# Mutating a nanobody against the toxin RelE

Our target was the bacterial addiction module toxin RelE: MTQPLIVRAEAEADLAASKLWYDEQHEGLGARFVEEVDATFRRIEANPMAFSFVRGKLRRALVQRFPFGVFYVLTEPHIVVAAVLHAARDPRLWGKRQGAAR

Our starting nanobody, numbered sequentially along its chain, was: QVQLVESGGGLVQPGGSLRLSCAASGITSRSYTIGWYRQAPGKQRELVARSTIGLIPNYADSVKGRFTISRDNDKSTVYLQMNSLKPEDTAVYYCNIRVLDDDTNEVEESWGQGTQVTVSS

Backbone model:
Amino acid sequence: MTQPLIVRAEAEADLAASKLWYDEQHEGLGARFVEEVDATFRRIEANPMAFSFVRGKLRRALVQRFPFGVFYVLTEPHIVVAAVLHAARDPRLWGKRQGAAR
Amino acid sequence: QVQLVESGGGLVQPGGSLRLSCAASGITSRSYTIGWYRQAPGKQRELVARSTIGLIPNYADSVKGRFTISRDNDKSTVYLQMNSLKPEDTAVYYCNIRVLDDDTNEVEESWGQGTQVTVSS
Repeated sequence: MTQPLIVRAEAEADLAASKLWYDEQHEGLGARFVEEVDATFRRIEANPMAFSFVRGKLRRALVQRFPFGVFYVLTEPHIVVAAVLHAARDPRLWGKRQGAAR
Repeated sequence: QVQLVESGGGLVQPGGSLRLSCAASGITSRSYTIGWYRQAPGKQRELVARSTIGLIPNYADSVKGRFTISRDNDKSTVYLQMNSLKPEDTAVYYCNIRVLDDDTNEVEESWGQGTQVTVSS
């Protein structure tokens, strides 16, 4: 079984920052957040086309129990995670992370 | 071109431990994923452990709790610590890297040559 998902360095930084913030709010909450993001990665891997476009070729899968989204593009056969951000963030801000969409 | 060199395989008794190393060179992007796969005779290659990002390691169910993937500080070397080894873990273990071109979202994949792990009495 191939694992075609790759995470951009910026998305890794997003996750790290958000985990730290949640840990500051409540001990152990950051771990719960990371678990739900991981589950979201697995849902994307299982069905990469299941989630709607939000801008151009950028898709968003919502993270359960947290107001975050995993933003990704498909570059068959790979899945590129461009951001892990609050789900309501301005699409123009995270569009820069998907690279030149053509 | 990224090159991968695995080391650390060998013969070990059930219950023993081994630590595999994968040295990567030629990485041209900060956005990449490194992992370990294995292939037993007559079976398909399967994921063992992947470091998607430093906060989310992913493990095959059969190795959870026994194997740990880690990276050094400069992230050019990836390790697989294998504890409580079983005969079922016998396989050739391969290092894999996927490197993302941040401008095009195209991915370059590379594999190592493999290192044999044999768990036998």

Every structure and outcome here was predicted, and nothing was measured.

## Round 1

We began with Asn105→Ser and Val107→Tyr in the nanobody's CDR3, and the pair underperformed in silico. Asn105 had hydrogen-bonded to RelE's Arg8 and Gln98 backbone and rested against its Thr75, while Val107 lay against target His78. The variant could not be placed reliably. Perhaps serine was too short or tyrosine too bulky; either way, the starting design remained the running best.

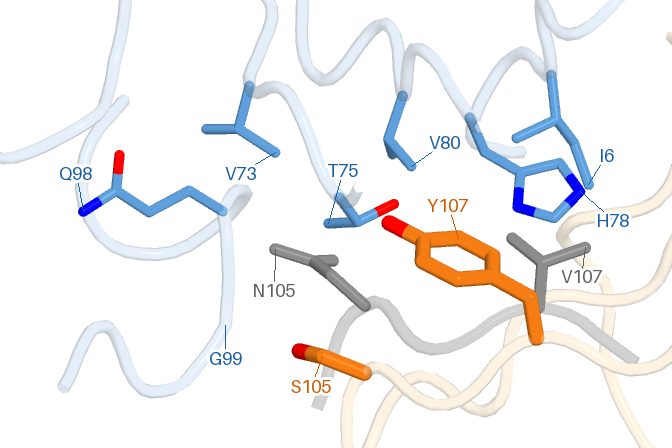
Asn105→Ser and Val107→Tyr overlaid on the earlier pose near target Thr75, His78 and Gln98, with old side chains gray, new ones orange and target residues blue. In every panel, a dashed line is a polar contact in that particular model; the description keeps to bonds found in a majority of the models.

## Round 2

Ile56→Tyr in CDR2, together with Val107→Thr, left predicted binding about the same. Ile56 had nestled among RelE's helical residues Leu15, Val34, Asp38 and Phe41, a largely oily patch. With the variant's position uncertain, we could not tell how tyrosine was accommodated, and neither mutation was kept.

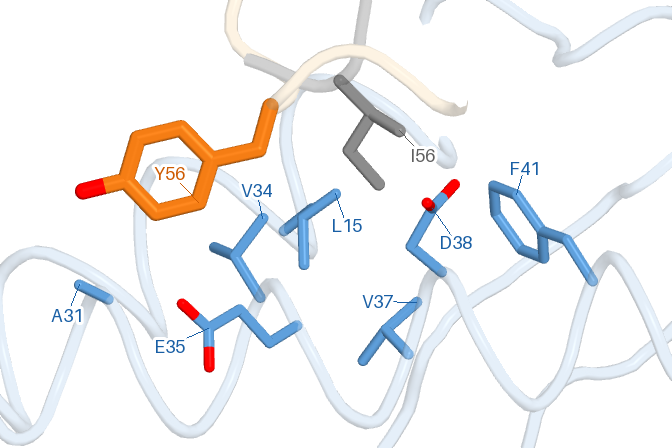
Ile56→Tyr among target Leu15, Val34, Asp38 and Phe41.

## Round 3

Next came Ser31→Leu in CDR1 and Asp102→Tyr in CDR3, which together were expected to hurt. Both original residues had touched RelE's Arg8, the aspartate through a salt bridge, and the serine had also hydrogen-bonded to the target's Ala9 backbone. No dependable structure emerged, but removing these polar partners was a plausible cause.

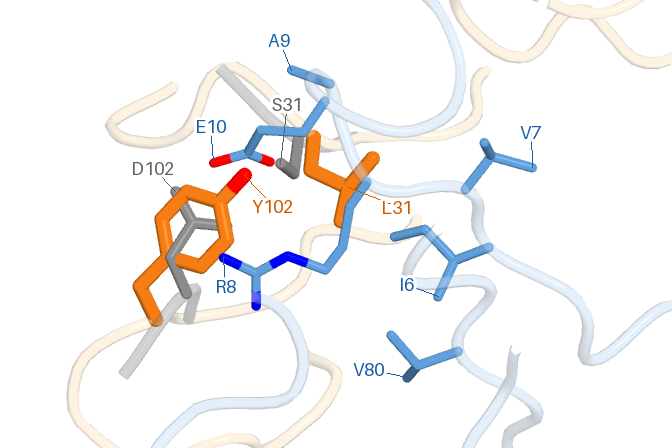
Ser31→Leu and Asp102→Tyr overlaid on the earlier pose, beside target Arg8 and Ala9.

## Round 4

What about Ser31→Val alone? It was predicted to impair binding. Valine has no hydroxyl to offer the backbone of RelE's Ala9. Although the new geometry was unresolved, the result suggested that this position favored a small hydrogen-bonding side chain.

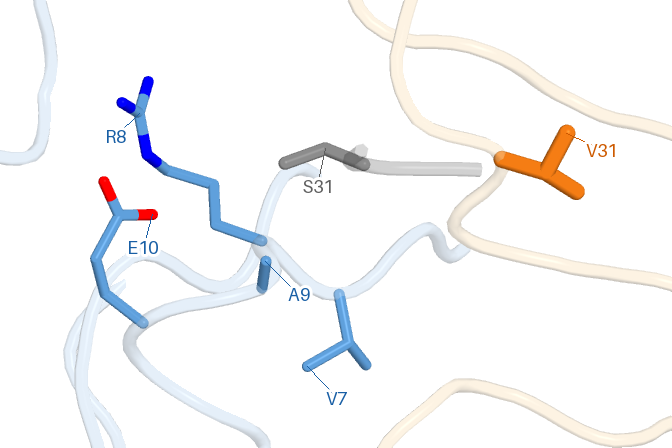
Ser31→Val overlaid on the earlier pose, near target Arg8 and Ala9.

## Round 5

Asp102→Glu with Val107→Ile made little difference in silico. Glutamate kept the backbone hydrogen bond to RelE's Arg8, but lost the salt bridge and sat near the like-charged target Glu10. Isoleucine reached target Ile6 as well as His78. Elsewhere, contacts disappeared, including the salt bridge from binder Arg50 to target Glu45. Gains and losses may have cancelled, and the running best stayed put.

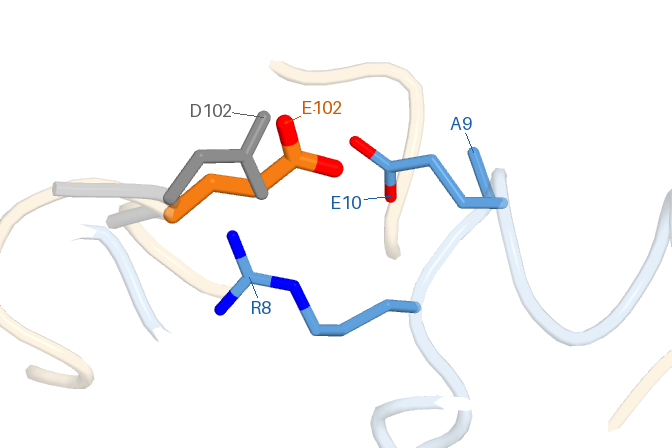
Asp102→Glu beside target Arg8, Ala9 and Glu10.

## Round 6

Thr33→Pro, in CDR1, underperformed in silico. Threonine had only grazed RelE's strand from Leu5 to Ile6 and Val7, so its contacts explained little, and the variant had no trustworthy placement. Proline restricts the backbone and lacks an amide hydrogen, which might have disturbed the loop.

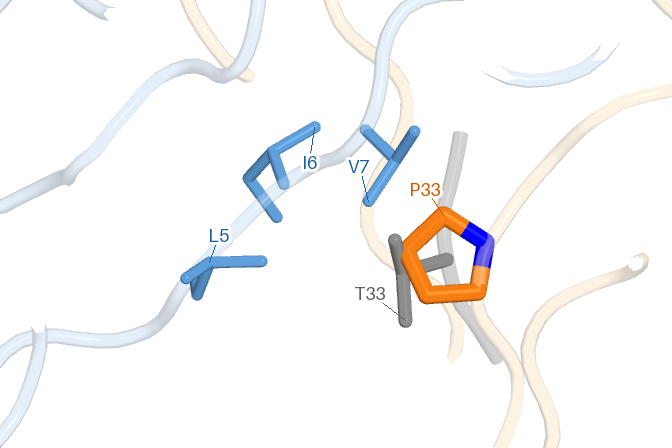
Thr33→Pro alongside target Leu5, Ile6 and Val7.

## Round 7

In CDR2, Arg50→Lys was expected to hurt. Arginine had formed a salt bridge with Glu45 on a RelE helix. Lysine keeps the charge, so arginine's reach or shape may have mattered, though the modelled complex was too uncertain to show this.

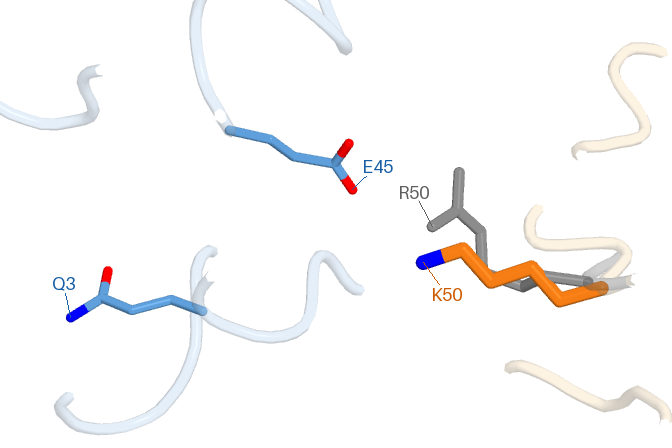
Arg50→Lys with target Gln3 and Glu45.

## Round 8

Two CDR2 mutations, Thr52→Val and Leu55→Met, were jointly predicted to impair binding. Thr52 had leaned on RelE's Val7, while Leu55 covered the target's helical Leu15, Ala16 and Lys19. Losing a hydroxyl, or trading a branched side chain for a more flexible one, could have been responsible. The variant gave no clear structure to consult.

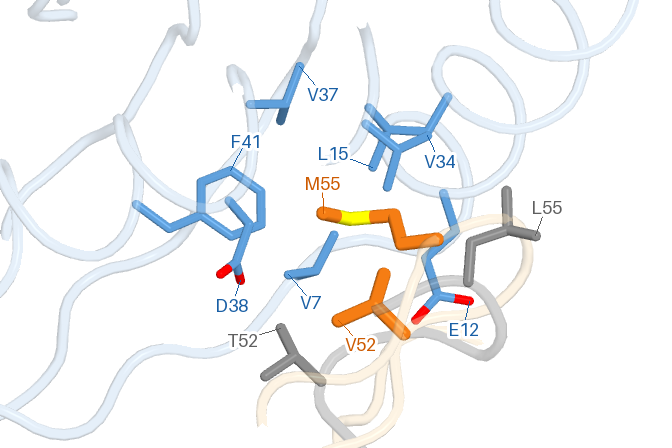
Thr52→Val and Leu55→Met near target Val7, Leu15 and Phe41.

## Round 9

With Ile53→Val, also in CDR2, predicted binding was essentially unchanged. The shorter side chain still met RelE's Val7 and Glu12 but no longer reached Leu15, and binder Thr52 slipped away from target Val7. Those lost contacts seemed dispensable. We stayed with the starting design.

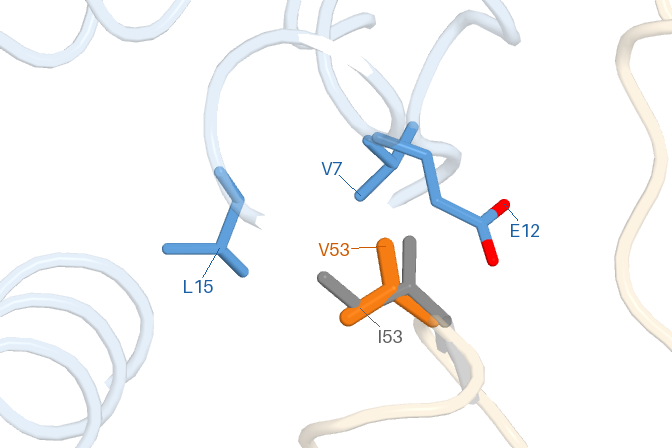
Ile53→Val beside target Val7, Glu12 and Leu15.

## Round 10

Tyr32→Asn in CDR1 and Pro57→Thr in CDR2 outperformed the running best in silico by a wide margin. The contacts did not explain why. Tyr32 had merely brushed RelE's Ile6, and asparagine brushed Val7 instead. Pro57 had lacked a consistent partner, and threonine only skimmed target Asp38. Some contacts even vanished, including binder Asn105's hydrogen bond to target Arg8. Either mutation might have let its loop settle differently, and both were carried forward.

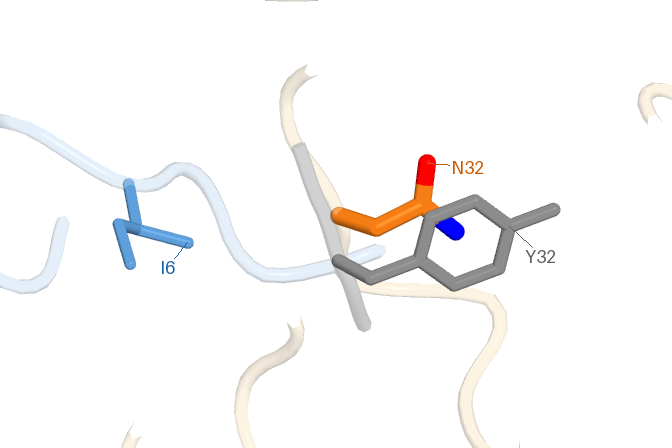
Tyr32→Asn next to target Ile6.

## Round 11

On that new background, Thr33→Ser, Ile53→Tyr and Asn58→Tyr were expected to hurt badly. Thr33 had lightly touched RelE's strand, Ile53 had sat against target Val7 and Glu12, and Asn58 had hydrogen-bonded to target Asp38. No reliable arrangement was found. The aromatic rings may have crowded CDR2 or cost it that hydrogen bond, but no single mutation could be blamed.

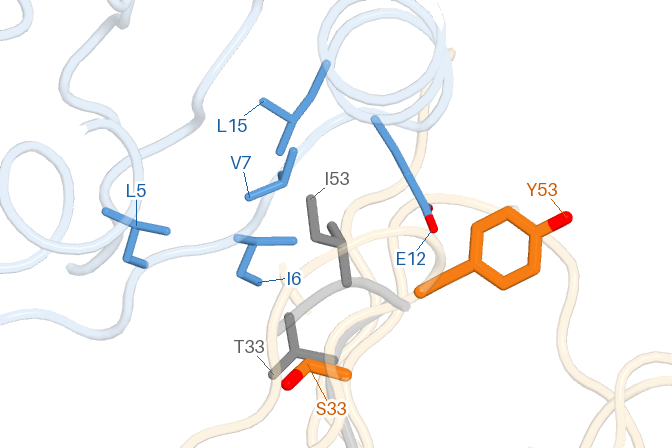
Thr33→Ser and Ile53→Tyr overlaid on the earlier pose, near target Leu5, Val7 and Glu12.

## Round 12

The combination of Arg30→Lys, Ser31→Leu and Asp102→Asn underperformed in silico. In CDR1, Lys30 gained a salt bridge to RelE's Glu12, but Leu31 lost serine's hold on target Arg8 and Ala9. Asn102 gave up target Arg8 for Ala9, and binder Gly54 lost its backbone hydrogen bond to target Glu12. New hydrogen bonds from binder Asn32 and Asn105 apparently did not compensate.

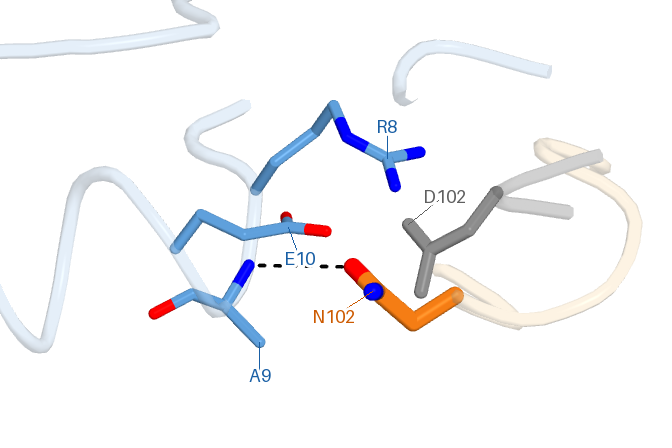
Asp102→Asn near target Arg8, Ala9 and Glu10.

## Round 13

On its own, Asp102→Phe was predicted to impair binding severely. Aspartate had held RelE's Arg8 through both a backbone hydrogen bond and a salt bridge. The variant's placement was doubtful, but we could infer that a bulky, uncharged ring was a poor substitute for an acid here.

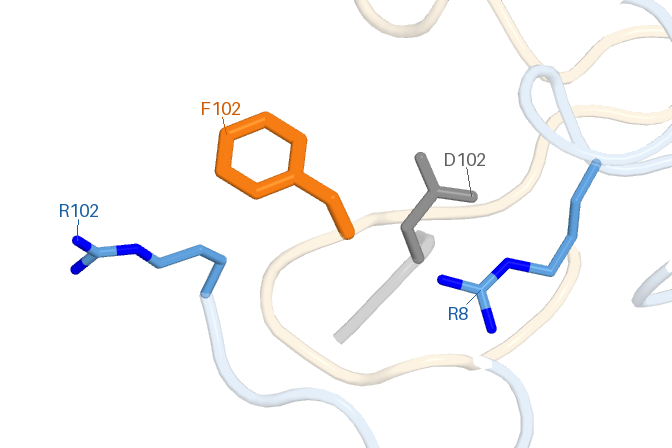
The binder's Asp102→Phe with the target's Arg8 and Arg102.

## Round 14

Arg98→His, in CDR3, was predicted to improve binding. Arginine had rested on RelE's Pro4; histidine kept that contact, added target Ile6 and hydrogen-bonded to target Gln3. Binder Thr33 gained a hydrogen bond to the target's Leu5 backbone, and binder Asn105 regained its bond to Arg8, although the Arg50 salt bridge to target Glu45 was lost. The compact ring may have fitted the strand more closely. His98 joined the running best.

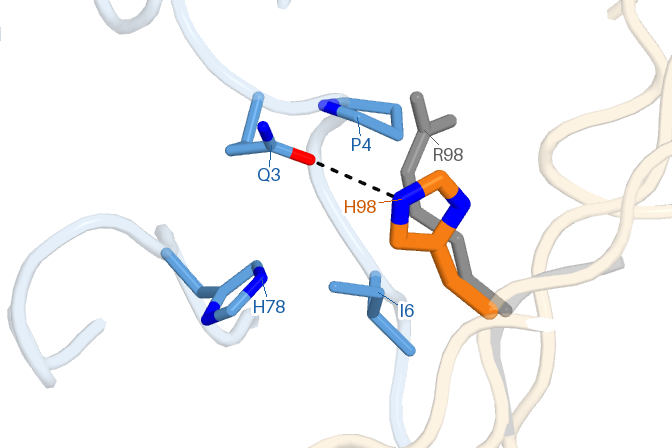
Arg98→His beside target Gln3, Pro4 and Ile6.

## Round 15

Ile53→Thr and Val107→Ile came out about level with the running best in silico. Threonine kept the contacts with RelE's Val7 and Glu12, and Ile107 kept those with its Ile6 and His78. Both sites seemed to tolerate another beta-branched side chain, but the pair was not adopted.

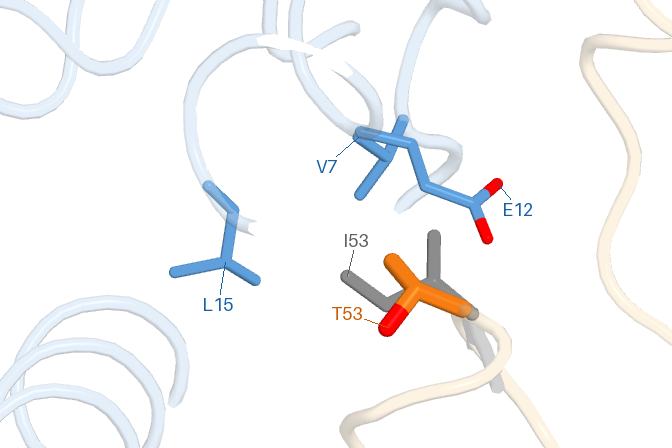
Ile53→Thr near target Val7, Glu12 and Leu15.

## Round 16

Together, Thr52→Ile, Ile53→Thr and Asp102→Glu were expected to help. Position 52 moved from RelE's Leu5 and Val7 to its Phe41, a natural hydrophobic partner for isoleucine. Thr53 preserved its position's contacts. The longer Glu102 made a salt bridge to target Arg8, which aspartate had by then lost, and hydrogen-bonded to the Ala9 backbone. Binder Arg50 also recovered target Glu45, and binder Ile56 reached Val34. Credit could not be apportioned, and all three mutations were kept.

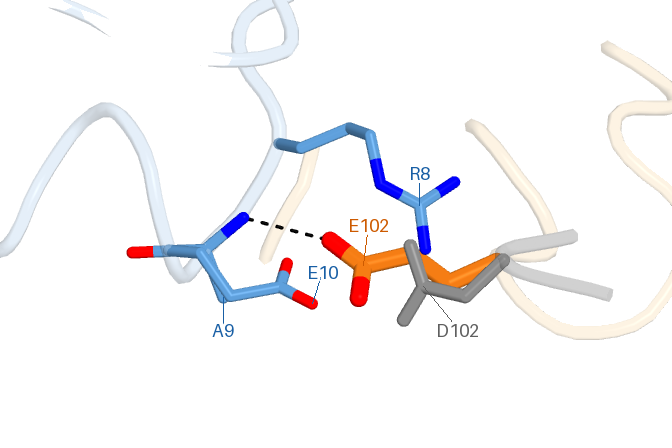
Asp102→Glu alongside target Arg8, Ala9 and Glu10.

## What RelE wants from a binder

The overall best carried Tyr32→Asn, Thr52→Ile, Ile53→Thr, Pro57→Thr, Arg98→His and Asp102→Glu, and far outperformed the start in silico. Its sequence was: QVQLVESGGGLVQPGGSLRLSCAASGITSRSNTIGWYRQAPGKQRELVARSITGLITNYADSVKGRFTISRDNDKSTVYLQMNSLKPEDTAVYYCNIHVLDEDTNEVEESWGQGTQVTVSS

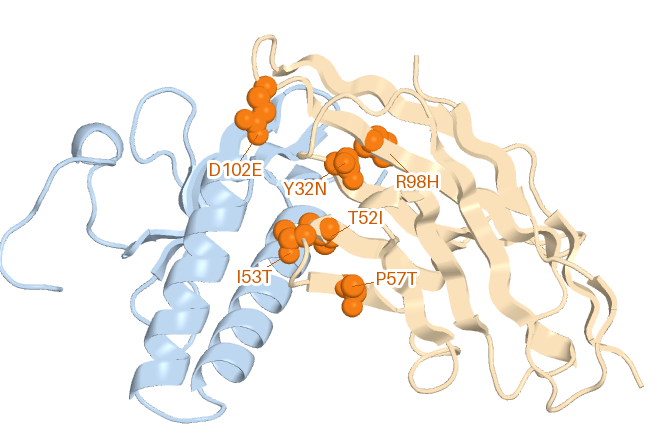
The final complex, with RelE pale blue, the nanobody pale orange and the mutated side chains as orange spheres.

So what did the predictions favor? Around RelE's Arg8 and Ala9, they favored polar binder residues: a small serine at 31 and an acid at 102, supported by Asn105. Against the target's helices, the best design placed hydrophobic Ile52, Leu55 and Ile56, flanked by Arg50's salt bridge and hydrogen bonds from Asn58 and the Gly54 backbone. Along the target's strands, the predictions preferred histidine to arginine at binder position 98, accompanied by aliphatic Leu100 and Val107. Position 53 accepted isoleucine, valine or threonine. Asn32 with Thr57 brought the largest predicted gain despite scarcely touching RelE, so peripheral positions deserve attention too.

The predictions argued against valine at 31, proline at 33, lysine at 50 and, above all, phenylalanine at 102. Leucine at 31 and tyrosines at 53 and 58 also call for caution, though they were tried only in combinations.